Mutating a minibinder against an XRE family transcriptional regulator

The target was an XRE family transcriptional regulator from Cyanophyceae.

Target sequence, possibly a single domain: MPARTEGIADRLRGLRQRLGLSQQQLATQLGVSFRSVNRWENGHAVPLPLALKQIEKLQQELELETQSVLLQAQSSGSENA

Starting binder: SLPQVMRMLMTLSSALWLVLQAVDQGKVRREANKREVRRRIRRLRRKIKKVRDSTTMSLRTKERRTRRIKREVKRLVQRFLQIMREEAAQ

Nothing was measured experimentally; all structures and binding effects were computational predictions.

The first step, D53N, changed the binder's Asp53, which hydrogen-bonded to target Gln25. Predicted affinity fell sharply. Asn53 kept the bond, although binder Leu18 lost contact with target Arg18. The missing negative charge may have mattered, but the local contacts did not explain the drop.

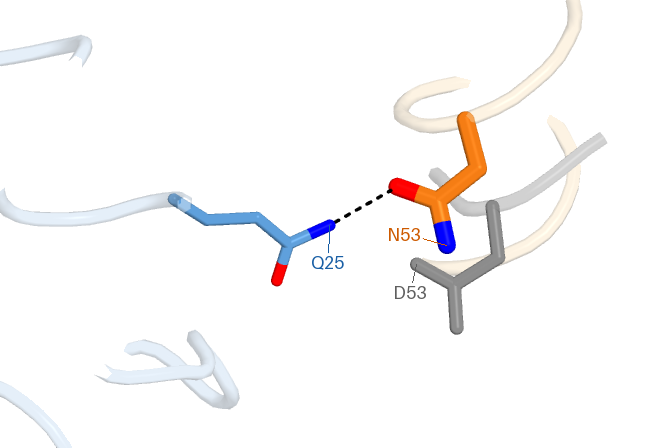
D53N beside target Gln25, with the old side chain gray, the new one orange and target residues blue. Only one of the repeated predictions is pictured each time, with dashes for its possible hydrogen bonds; the text goes by what most predictions agree on, which may be fewer bonds.

L12F/R52H altered Leu12, which grazed target Val69, and Arg52, which hydrogen-bonded to the target's Gly20 backbone and lay against Gln25. The pair was predicted to weaken binding greatly. Phe12 found no stable contact, while His52 met target Leu21 and bonded to Gln25 instead of Gly20. Either ring may have fitted poorly.

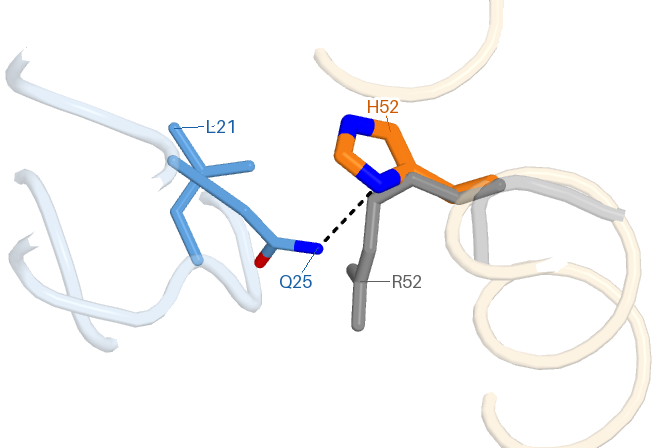
R52H near target Leu21 and Gln25, with the old binder superimposed on the new pose.

M10F/R52L replaced the same arginine along with Met10, which nestled among target Leu19, Leu21, Gln29 and Leu62. Predicted affinity fell. Phe10 missed Leu62 and Leu52 only skimmed the target, although the binder's first helix gained contacts elsewhere. A rigid ring may follow this leucine-rich patch less well than flexible methionine.

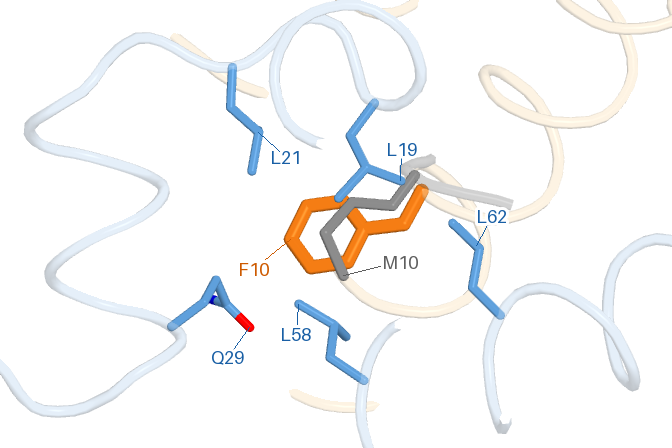
M10F among target Leu19, Leu21, Gln29, Leu58 and Leu62.

In the first helix, A15V/L18V changed Ala15, which brushed target Thr66 and Leu70, and Leu18, which rested on target Arg18. A large loss of predicted affinity followed. The binder could not be placed reliably, leaving its contacts unknown. Valine branches at its beta carbon and suits helices poorly, which may have contributed.

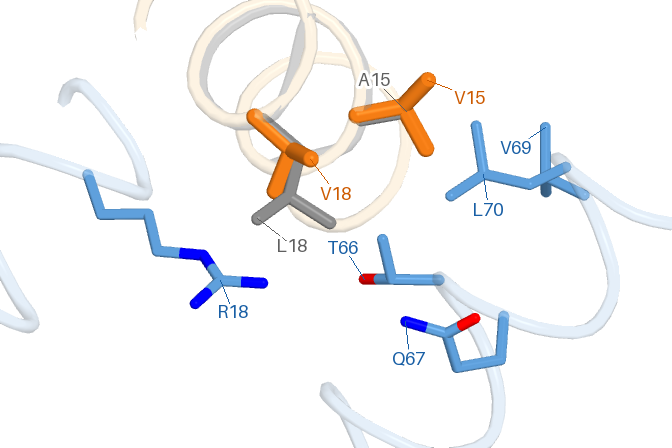
A15V/L18V overlaid on the earlier pose, near target Arg18, Thr66, Val69 and Leu70.

S14A/K74R involved Ser14, hydrogen-bonded to target Arg18 and Thr66, and Lys74 in the third helix, which bonded to target Gln72 and lay against it and Ala73. Binding was predicted to be much weaker. Arg74 added a salt bridge to target Glu79, but Ala14 made only a backbone bond to target Arg18, which also lost contact with binder Leu18. Removing the serine hydroxyl was a plausible cause, though it was not tested alone.

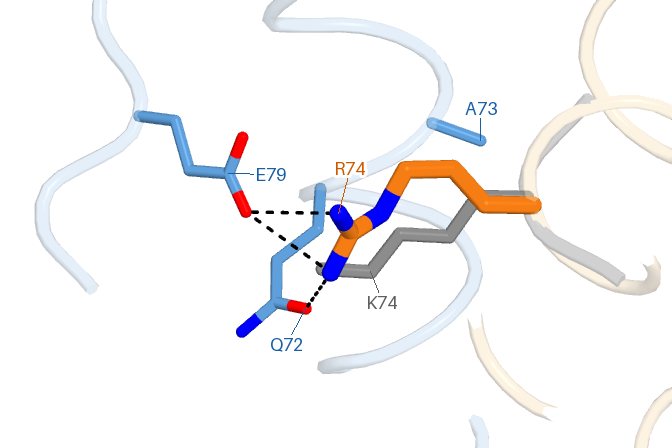
K74R with target Gln72, Ala73 and Glu79.

A15L/R52L revisited Ala15, lightly touching target Thr66 and Leu70, and Arg52, bonded to target Gly20. Predicted affinity was essentially unchanged, and the starting binder remained the current lead. Leu15 settled against target Thr66, Val69 and Leu70, while Leu52 met target Leu21 and made a backbone hydrogen bond with Gln25. Binder Ser14 and Leu18 both let go of target Arg18, perhaps cancelling those gains.

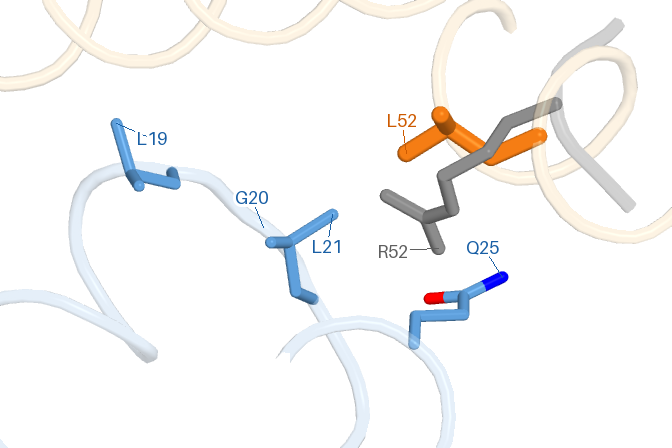
R52L beside target Leu19, Gly20, Leu21 and Gln25.

A15G/K74I changed that alanine again, together with Lys74, the partner of target Gln72 and Ala73. This step was predicted to weaken binding. Gly15 merely grazed Thr66 on the target, and Ile74 retained only Ala73. Losing Gln72 could have been responsible, as could glycine's tendency to loosen a helix.

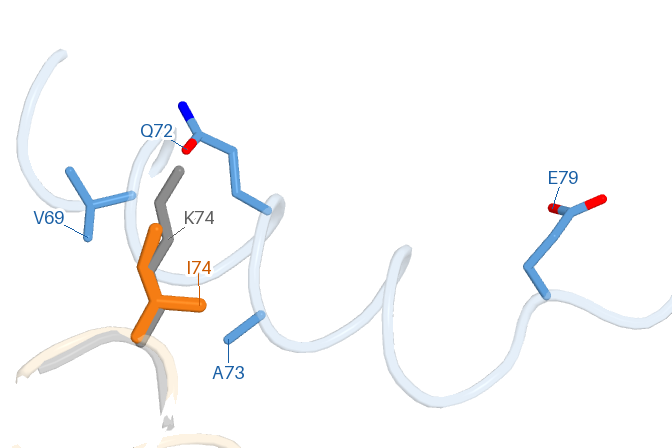
K74I with target Val69, Gln72, Ala73 and Glu79.

Q78D replaced Gln78, which leaned on target Ala73 and hydrogen-bonded to its backbone. Predicted affinity dropped steeply. Asp78 hardly reached Ala73, probably because a short carboxylate cannot donate a hydrogen bond to a backbone carbonyl as an amide can.

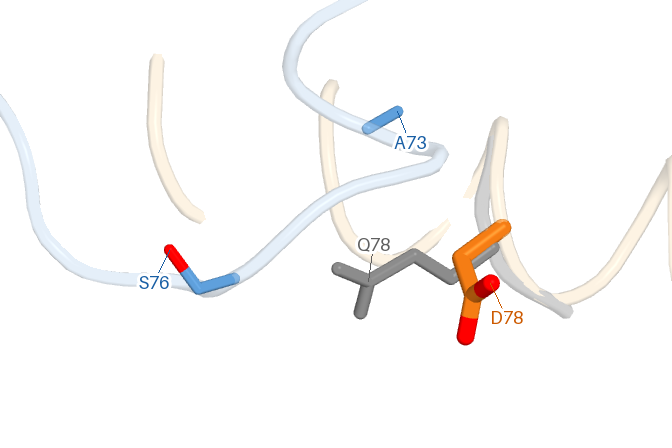
Q78D near target Ala73 and Ser76.

K74L exchanged the lysine that bonded to target Gln72 and touched Ala73. Predicted affinity rose, and this variant became the current lead. Leu74 lay across target Val69, Gln72 and Ala73, while binder Lys70 took over the hydrogen bond to Gln72. Leucine apparently covered this largely nonpolar stretch of helix better than lysine, and it reached residues that isoleucine had missed.

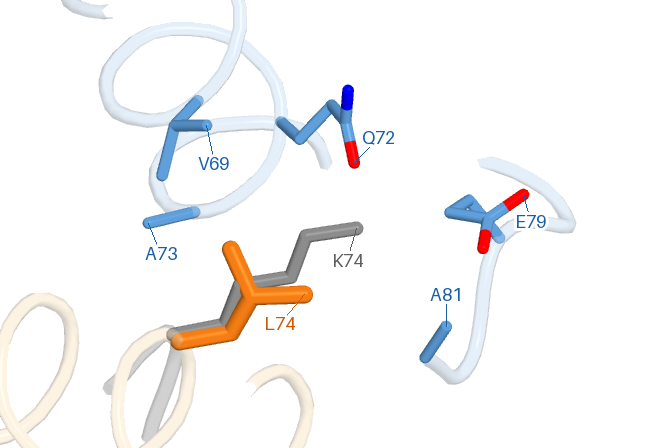
K74L with target Val69, Gln72, Ala73, Glu79 and Ala81.

L74M/V77M changed that new leucine and nearby Val77, which sat against target Leu70 and Ala73. Together they were predicted to weaken binding severely. No dependable arrangement of the complex emerged. Longer, more flexible side chains may have crowded the closely fitting helices, but neither mutation could be singled out.

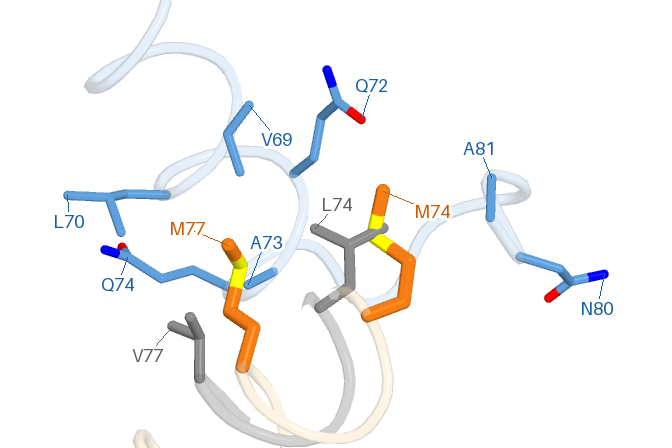
L74M/V77M overlaid on the earlier pose, near target Val69, Leu70, Gln72 and Ala73.

M10I/W17E replaced Met10, then touching target Leu19, Leu21 and Gln29, and Trp17, which lay on target Arg18. Predicted affinity fell far below that of the current lead. Ile10 traded Gln29 for target Leu62, Glu17 had no lasting partner, and binder Ser14 lost Arg18. The tryptophan ring may have steadied that arginine in a way an opposite charge could not, though isoleucine may also have contributed.

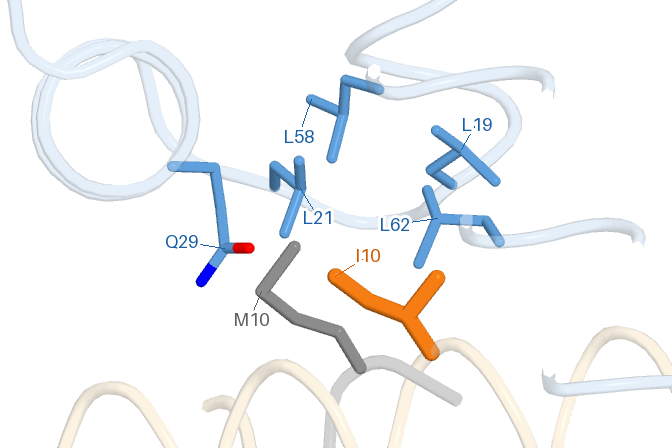
M10I among target Leu19, Leu21, Gln29, Leu58 and Leu62.

A15V/R71K concerned marginal contacts: Ala15 with target Thr66, Val69 and Leu70, and Arg71 with target Asn80. The prediction was for much weaker binding. The complex was too uncertain to yield contacts. Both variants carrying Val15 had fared this way, whereas one with Leu15 was tolerated, suggesting trouble with beta branching more than size. Valine was never tested alone, however.

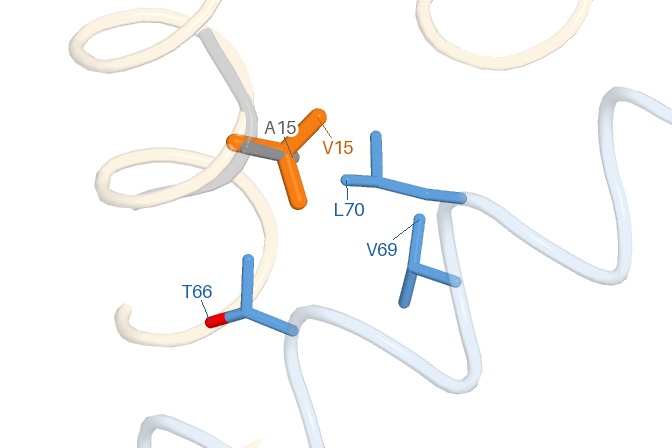
A15V overlaid on the earlier pose, beside target Thr66, Val69 and Leu70.

M6N/Q78N changed Met6, which skimmed target Leu21 and Gln29, and Gln78, bonded to the target's Ala73 backbone. Predicted affinity held about level, and neither mutation was kept. Asn6 made no persistent contact, but Asn78 preserved the backbone bond. The contrast with similarly sized aspartate suggested that the amide mattered more than side-chain length.

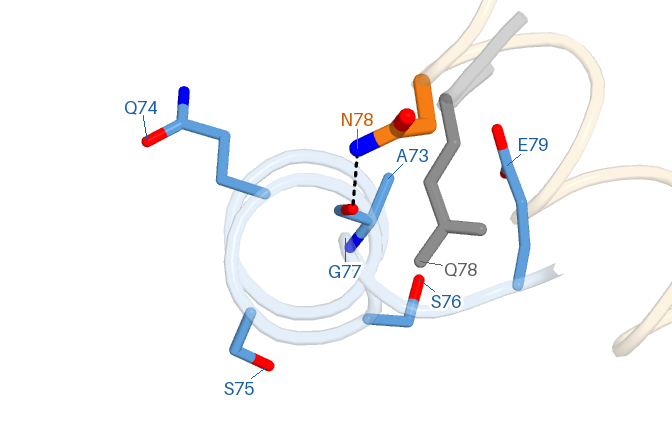
Q78N beside target Ala73 through Gly77 and Glu79.

W17D removed the ring resting on target Arg18. On its own, it was predicted to weaken binding drastically. The binder's position could not be established. As with glutamate, an acid seemed a poor substitute for a broad aromatic face, which can lie along an arginine and attract its positive charge.

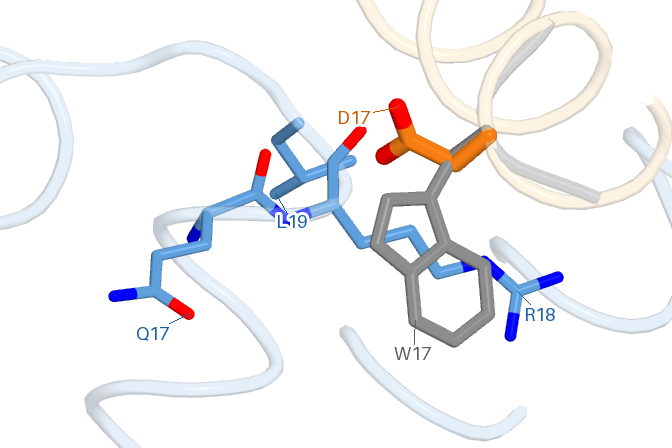
W17D overlaid on the earlier pose, near target Gln17, Arg18 and Leu19.

L20E/R52M changed Leu20, which had no consistent target contact, and Arg52, still engaging target Gly20 and Gln25. The pair was predicted to strengthen binding and joined K74L in the current lead. Met52 rested on target Leu21 and made a backbone hydrogen bond with Gln25, while binder Ser13 picked up the bond to the Gly20 backbone. Methionine plausibly added nonpolar contact without leaving Gly20 unpaired. Glu20 did not engage the target, but its contribution could not be separated.

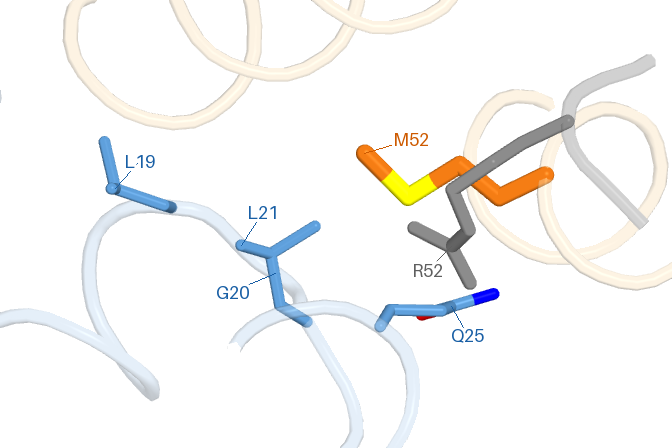
R52M beside target Leu19, Gly20, Leu21 and Gln25.

M10W enlarged the residue lying among target Leu19, Leu21, Gln29 and Leu62. Predicted affinity fell heavily. Trp10 missed Leu62, and binder Met6, Ser13 and Met52 lost their respective contacts with target Gln25, Gly20 and Leu21. The bulky ring probably could not settle in and displaced its neighbours.

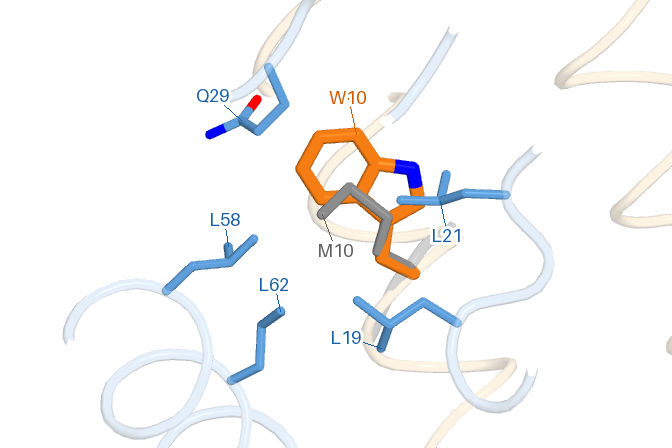
M10W among target Leu19, Leu21, Gln29, Leu58 and Leu62.

M10Q/L18G changed the same methionine and Leu18, which touched target Arg18. Binding was predicted to weaken. Gln10 hydrogen-bonded to target Gln29 but lost Leu62, and Gly18 made no lasting contact. The new polar bond presumably did not repay the lost nonpolar packing.

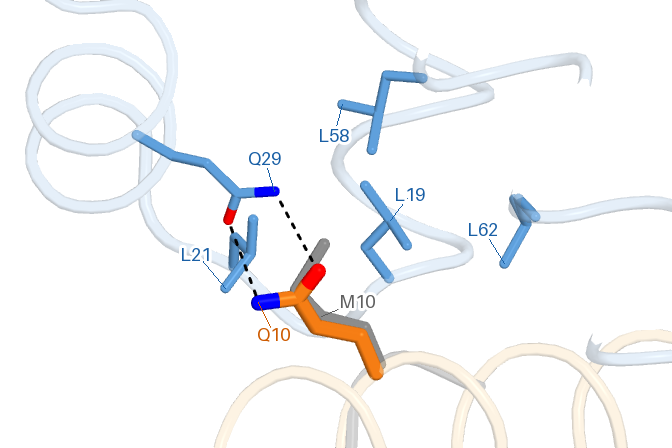
M10Q among target Leu19, Leu21, Gln29, Leu58 and Leu62.

The best design overall carried L20E/R52M/K74L. Its interface was modelled with confidence, and its predicted affinity was far above that of the starting binder.

Final binder: SLPQVMRMLMTLSSALWLVEQAVDQGKVRREANKREVRRRIRRLRRKIKKVMDSTTMSLRTKERRTRRIKREVLRLVQRFLQIMREEAAQ

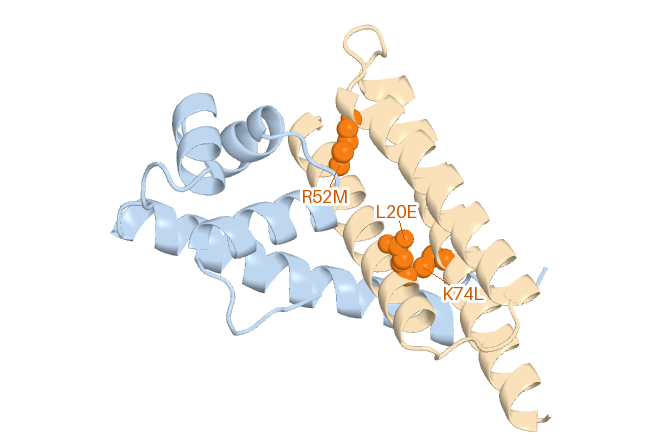
The final complex, with the target pale blue, the binder pale orange and the L20E/R52M/K74L side chains as orange spheres.

The predictions favored a first helix with flexible, nonpolar Met10 against the target's Leu19, Leu21 and Leu62, and with a hydroxyl at Ser14, an aromatic ring at Trp17 and aliphatic Leu18 around target Arg18. Binder Arg7 formed salt bridges with target Glu61 and Glu65, and binder Thr11 bonded to Glu65, though neither was varied. In the second helix, the preferred residues were Met52 against target Leu21, tested only alongside Glu20, and acidic Asp53 beside target Gln25. The third helix did best with nonpolar Leu74 and Val77 over the target's Val69 to Ala73 stretch, and an amide at position 78 for the Ala73 backbone.

The predictions disfavored tryptophan at binder position 10, acids at 17 or 78, and asparagine at 53. Paired mutations also argued, less firmly, against valine or glycine at 15 and methionines at 74 and 77 together. No variant that gave up a contact with target Arg18 raised predicted affinity, whatever it gained elsewhere.